The surface that this minibinder covers on the DNA/RNA-binding protein Alba is mostly helical, with loop residues at its margins and a mix of nonpolar, polar and charged side chains. All structures and outcomes here are computed rather than measured, with effects on binding inferred from modelled complexes.

Alba sequence: MTEATNAVLIGKKPIMNYVLACITNFHAGAKEVSIKARGRSISRAIDVAEVVRHRFLPDAKIKRISIGTDQFLPMDSDEGTQGGTNVSTIEITLTR

Starting binder, 87 residues: NEDDENGPEGNPMDDEEFLRVLRSLPLSIRQQLMAYVFKISAKGLDPKETRRAARAAAKKLHKRYPKYSVVSLTRLLRFFLKIKANQ

Predicted complex (target, then binder):
Amino acid sequence: MTEATNAVLIGKKPIMNYVLACITNFHAGAKEVSIKARGRSISRAIDVAEVVRHRFLPDAKIKRISIGTDQFLPMDSDEGTQGGTNVSTIEITLTR
Amino acid sequence: NEDDENGPEGNPMDDEEFLRVLRSLPLSIRQQLMAYVFKISAKGLDPKETRRAARAAAKKLHKRYPKYSVVSLTRLLRFFLKIKANQ
Repeated sequence: MTEATNAVLIGKKPIMNYVLACITNFHAGAKEVSIKARGRSISRAIDVAEVVRHRFLPDAKIKRISIGTDQFLPMDSDEGTQGGTNVSTIEITLTR
Repeated sequence: NEDDENGPEGNPMDDEEFLRVLRSLPLSIRQQLMAYVFKISAKGLDPKETRRAARAAAKKLHKRYPKYSVVSLTRLLRFFLKIKANQ
């Protein structure tokens, strides 16, 4: 079961892949597109959102920015030896 | 400026060159370029026909924006068309 939210998951491909994916979703009629990333891809998600907004769709607006943390379980770590496995996350929702 | 050649077909740009050229383009040409990308990709053309369609679109854009050569515009169109084909 998928969220029909037109999500674009930022990975290691060139940034323009994700920019074009966003634009394709809007061109197909989507009202909102969510750009999701974790860890080191977070700065890339911001780059994608900004290129879409400033270079292609100036009427698009940032509707919401959500940040969070994903955790990997099970965790057997002691607090003194490691802080657990946490990964920062972001979701940037653009709307037209 | 309409006679730019068939000989050296534009190769795809790397990301940094693409962003630099994109930054220099007026919004109207960026939007028209994307409209051509969507039109061409929707036709389901093979690679040779896609290159031909990209060049034809580039010639139309060049007439409106003479600062940008047909070669450069073709490279931009093919860059996006290659990315879209991989999606």

Each mutant is made from the best design so far, called the template, and compared with it.

## D15A

What happens when D15A trims an aspartate in binder helix 1 to alanine? The edit is predicted to be deleterious. It removes a negative charge and a hydrogen-bond acceptor, but neither design can be placed reliably on Alba, so contacts cannot explain the difference. The starting design remains the template.

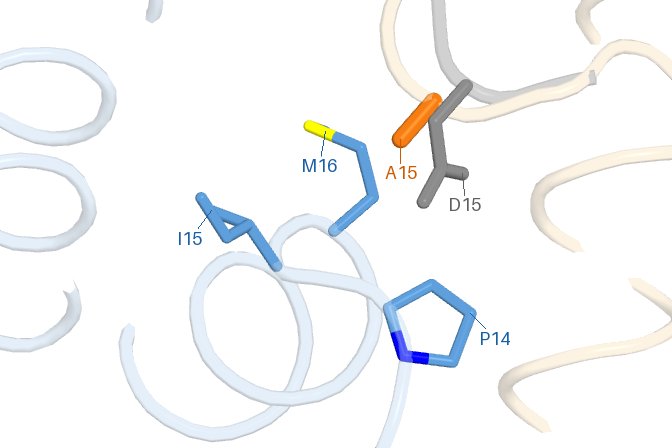
D15A near Alba's P14, I15 and M16, with the old side chain in gray, the new one in orange and target residues in blue. These views use one predicted model apiece and draw its polar contacts as dashes; the description keeps to bonds found in a majority of the models.

## L22I

Does L22I, which swaps a helix 1 leucine for its isomer, make a difference? The modelled interaction gets stronger. The binder now takes a well-defined position, with its I22 against Alba's R55 and F56. Isoleucine branches closer to the backbone than leucine does, which may fit it better to the arginine's stem and the neighboring ring. L22I is carried forward.

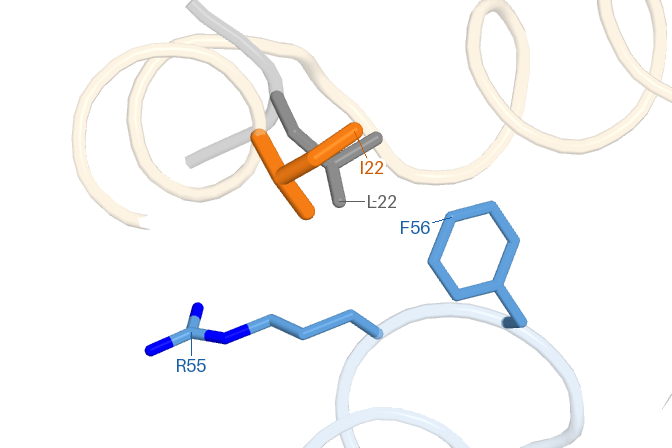
L22I beside Alba's R55 and F56.

## Q87V

How does the binder fare with Q87V, at its C-terminal tip? This mutant is predicted to bind more weakly and is dropped. The glutamine only grazes Alba's N17, L20 and A21, yet with valine the binder's placement becomes uncertain. A polar residue may suit the chain end better, but such light contacts explain little.

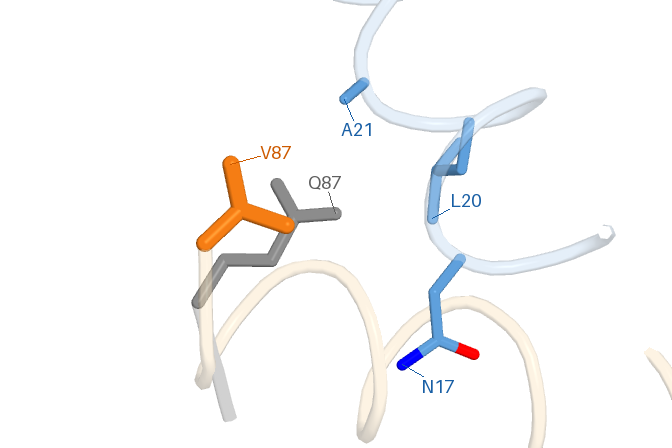
Q87V with target residues N17, L20 and A21.

## M34I

What does M34I do in binder helix 2? It is predicted to be neutral, so the template keeps methionine. Both side chains touch Alba's F56, and isoleucine also reaches Alba's I23. Meanwhile the binder's F80 loses its contact with that same F56, so the gain and the loss may cancel.

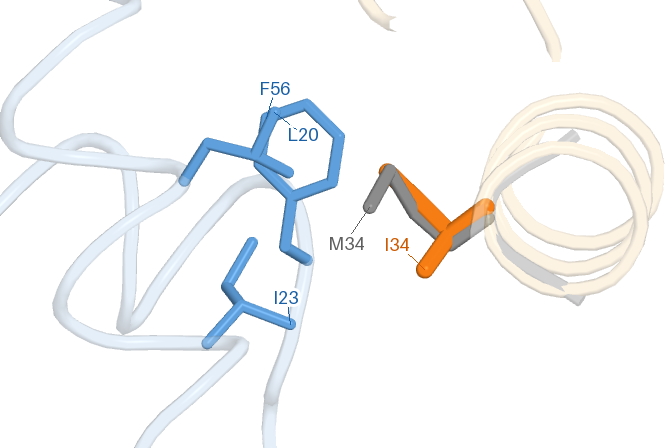
M34I among Alba's L20, I23 and F56.

## F18Y

What follows when F18Y adds a hydroxyl to a ring in binder helix 1? The edit is disfavored by the calculation and is not kept. The phenylalanine lies against Alba's M16 and F56, whereas the tyrosine mutant has no dependable docking position. The extra length or polarity may be hard to accommodate beside these nonpolar side chains.

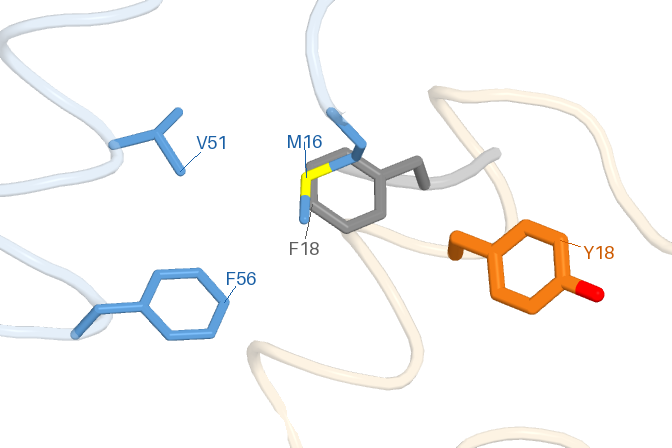
F18Y near target residues M16, V51 and F56.

## F38I

Does it matter if F38I makes an aromatic side chain in helix 2 aliphatic? Predicted binding is about the same, and the template is unchanged. Isoleucine meets Alba's I23, T24 and H27, just as phenylalanine does, suggesting that the ring itself is dispensable. Elsewhere, binder Q31 gains a hydrogen bond to the backbone of Alba's F56 and binder K84 reaches Alba's T24, while binder F80 loses touch with Alba's F56.

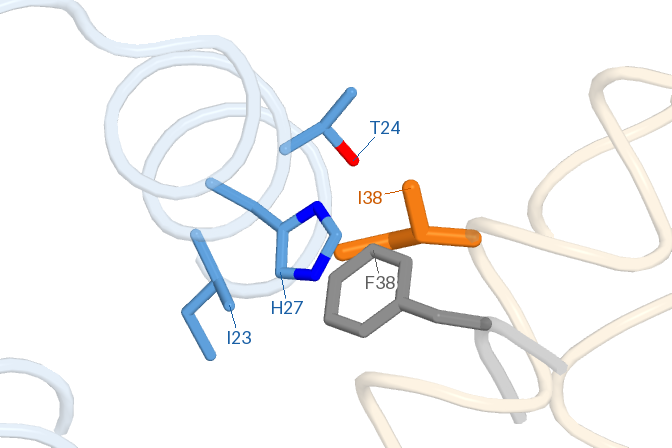
F38I alongside Alba's I23, T24 and H27.

## R23Q

What is the effect of removing a positive charge from helix 1 with R23Q? The edit is predicted to diminish binding and is set aside. The binder's arginine rests against Alba's R55 despite their like charges, while glutamine makes no lasting contact with the target.

Binder L19 picks up Alba's M16, but binder I22 leaves Alba's R55, and binder D15 loses both its packing with Alba's I15 and its salt bridge to Alba's R44. These losses seem to outweigh any relief from repulsion.

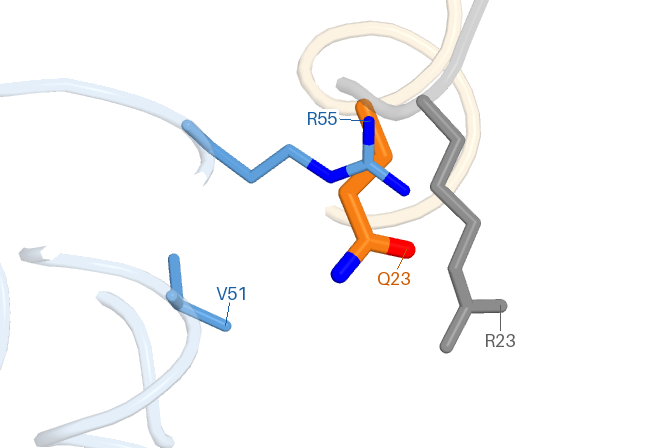
R23Q with Alba's V51 and R55.

## D15H

How does the template respond to D15H, which trades a carboxylate for an imidazole ring? The modelled interaction gets weaker, so aspartate stays. It nestles against Alba's P14 and I15, hydrogen-bonds to the backbone of that isoleucine and pairs with Alba's R44. Histidine touches Alba's P14 and M16 but makes neither polar interaction, and binder I22 loses contact with Alba's R55. A largely uncharged ring is probably a poor substitute for a compact anion here.

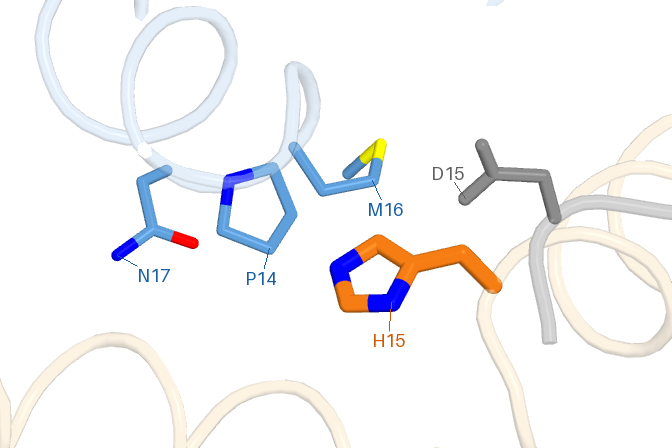
D15H near Alba's P14, M16 and N17, with the old binder superimposed on the new pose.

## M34W

What if M34W puts tryptophan into helix 2? The calculation disfavors this mutant, and it is discarded. Methionine leans on Alba's F56, but with tryptophan no reliable arrangement of the complex emerges. Since isoleucine is tolerated, the position seems to accept a medium-sized nonpolar group and to lack room for a broad, rigid indole.

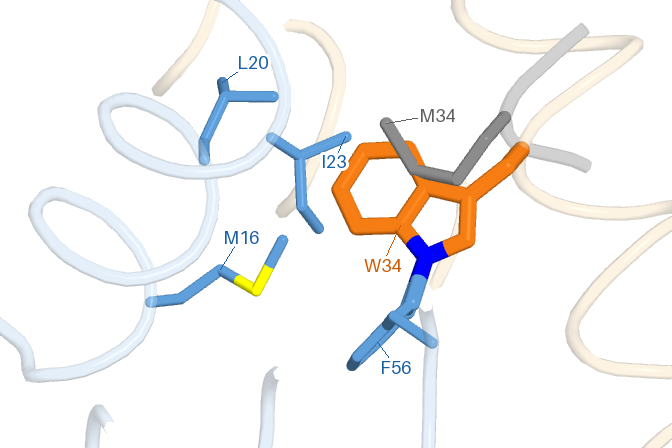
M34W with target residues M16, L20, I23 and F56.

## I83Y

How does I83Y, in binder helix 4, turn out? It is predicted to be deleterious, and the template retains isoleucine. That side chain sits among Alba's M16, N17 and L20, while tyrosine leaves the binder's position unresolved. A long ring with a polar tip may not fit where the compact hydrocarbon does.

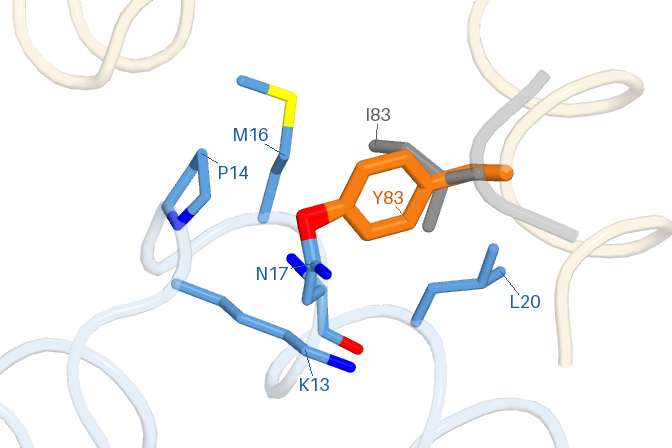
I83Y near Alba's K13, P14, M16, N17 and L20.

## D15Y

What comes of placing tyrosine in helix 1 through D15Y? The mutant is predicted to bind far more weakly and is not kept. In the template, aspartate engages Alba's P14, I15 and R44 through packing, a backbone hydrogen bond and a salt bridge. The tyrosine mutant cannot be placed with confidence, plausibly because it both removes the charge and adds considerable bulk close to the target's backbone.

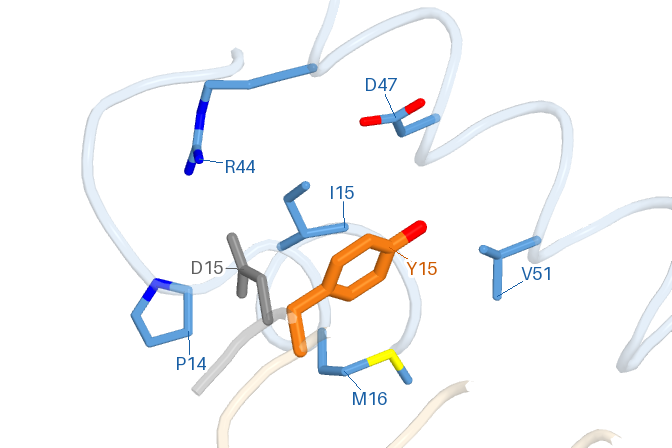
D15Y with Alba's P14, I15, M16, R44, D47 and V51.

## R23D/D46S

What is the combined effect of R23D/D46S, a charge reversal in helix 1 and a charge removal in a binder loop? The pair is predicted to boost binding, and both edits enter the template. Binder D23 forms a salt bridge with Alba's R55, replacing a like-charge encounter with an attractive one. Binder Q87 also settles against Alba's A21, while binder R30 gives up its packing with Alba's R55.

Neither residue at binder position 46 touches the target consistently. The salt bridge is therefore a plausible explanation, and one that uncharged glutamine could not offer, but no mutant separates the two edits.

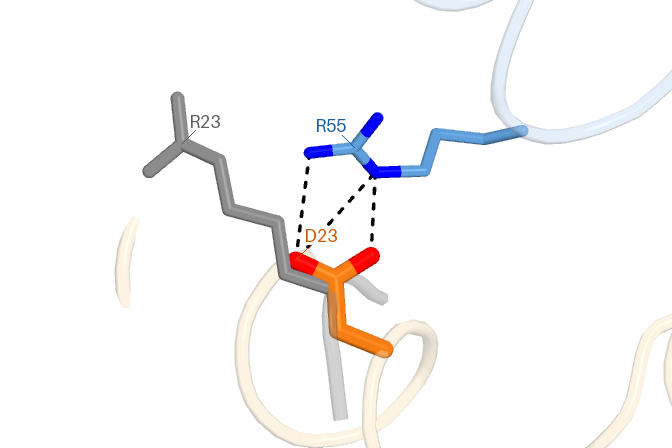
R23D facing Alba's R55.

## I22L

In this new background, what happens when I22L restores the original leucine? The modelled interaction gets much weaker, so isoleucine stays. Leucine still touches Alba's F56 but misses Alba's R55, and binder D15 no longer packs with Alba's I15. Together with the earlier swap in the opposite direction, this suggests that side-chain shape matters here even when size and hydrophobicity barely change.

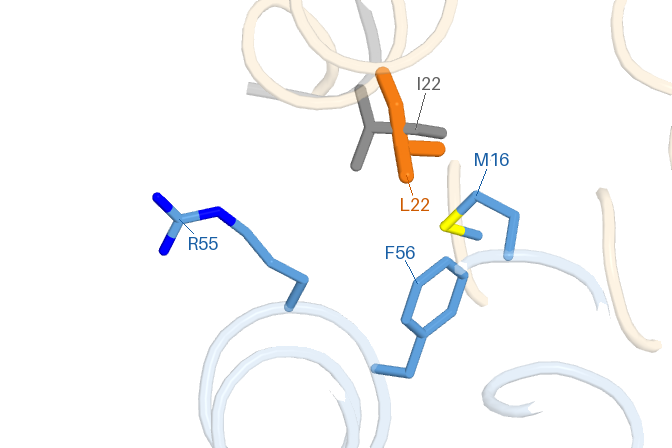
I22L beside target residues M16, R55 and F56.

## D15E

Does D15E, which keeps the charge and adds a methylene, change anything? It is predicted to diminish binding and is dropped. Glutamate preserves the packing with Alba's P14 and I15 and the hydrogen bond to the latter's backbone, and it adds a bond to the backbone of Alba's M16. Binder L19 shifts from Alba's V51 to Alba's M16. These contacts do not explain the decline, though a longer, more flexible side chain may cost more to hold in place.

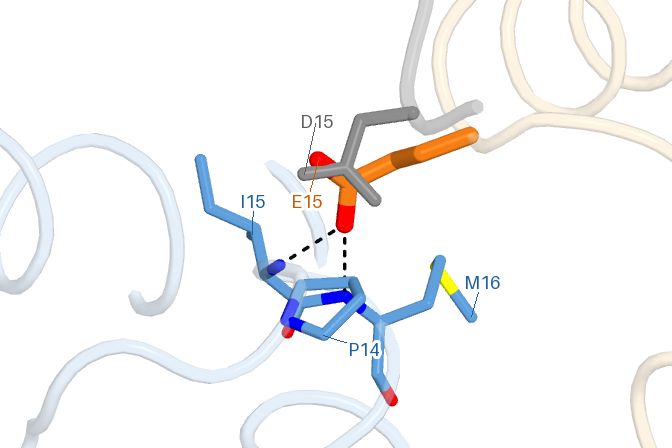
D15E next to Alba's P14, I15 and M16.

## F18A

What results when F18A cuts a helix 1 phenylalanine down to alanine? The edit is predicted to be highly beneficial and joins the template. The phenylalanine touches Alba's M16, whereas alanine has no persistent target contact. However, binder D15 and L19 now close in on that methionine, and D15 gains a hydrogen bond to its backbone. In exchange, binder D15, L19 and Q87 lose their packing with Alba's I15, V51 and A21, respectively.

The ring may have been keeping its neighbors from a better fit. Such crowding would also account for the poorer result with the still larger tyrosine.

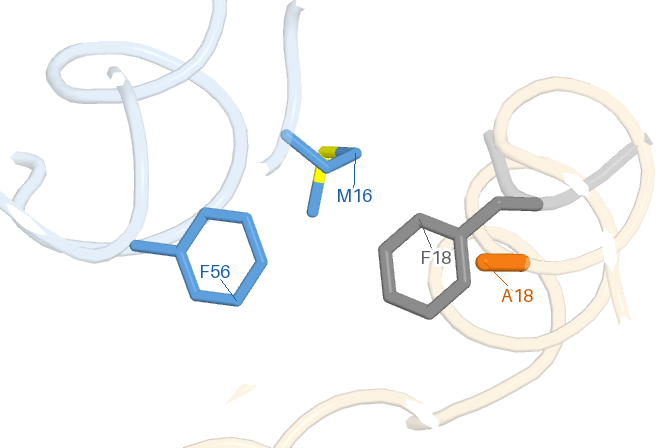
F18A with Alba's M16 and F56.

## F38Q

How does F38Q, which puts an amide into helix 2, compare with the template? It is strongly disfavored by the calculation, and phenylalanine is retained. Glutamine stays against Alba's T24 and H27 and hydrogen-bonds to the threonine, but it loses Alba's I23, which binder M34 now touches. Phenylalanine and isoleucine both cover that target residue and fare alike, so nonpolar coverage from position 38 appears to be worth more than the new hydrogen bond.

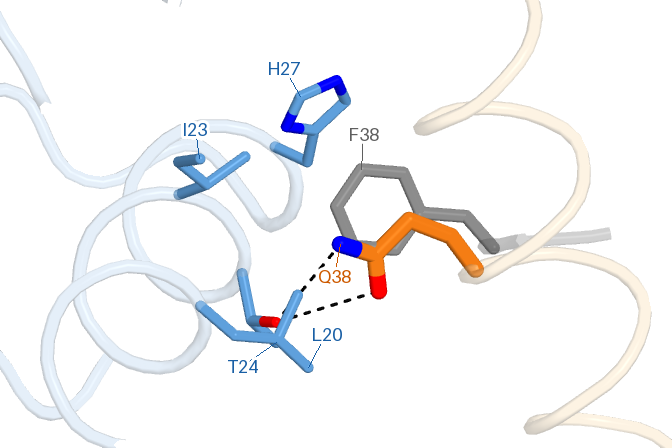
F38Q near Alba's L20, I23, T24 and H27.

## What Alba wants from a binder

The best design overall carries F18A/L22I/R23D/D46S. It has a confidently modelled interface and is predicted to bind far more tightly than the starting design.

Its sequence: NEDDENGPEGNPMDDEEALRVIDSLPLSIRQQLMAYVFKISAKGLSPKETRRAARAAAKKLHKRYPKYSVVSLTRLLRFFLKIKANQ

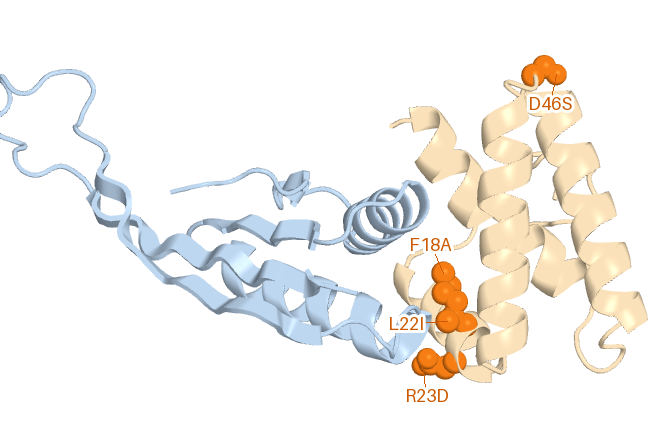
The whole final complex, with Alba in pale blue, the binder in pale orange and side chains that differ from the start as orange spheres.

The predictions favor nonpolar side chains over Alba's M16, L20, I23 and F56. The binder's L19, F79, F80 and I83 gather around the target's M16, its I22, M34 and F80 meet the target's F56, and its F80, I83 and K84 cover the target's L20. Among the binder positions varied, 22 prefers isoleucine to leucine, 34 takes methionine or isoleucine, 38 takes phenylalanine or isoleucine, and 83 prefers isoleucine to tyrosine. Position 18 does best with alanine, apparently by leaving room for its neighbors.

Around this core, the calculations favor two binder aspartates: D15, hydrogen-bonded to the backbone of Alba's I15 and M16, and D23, paired with Alba's R55, although D23 is tested only together with D46S. Binder R30 hydrogen-bonds to the backbone of Alba's R55 and binder L27 rests on Alba's P58, but no alternatives are tried at either position.

The predictions argue against bulky aromatics at binder positions 15, 18, 34 and 83, glutamine at 23 or 38, and valine at 87. They also disfavor every replacement tried for the binder's D15, even the closely related glutamate.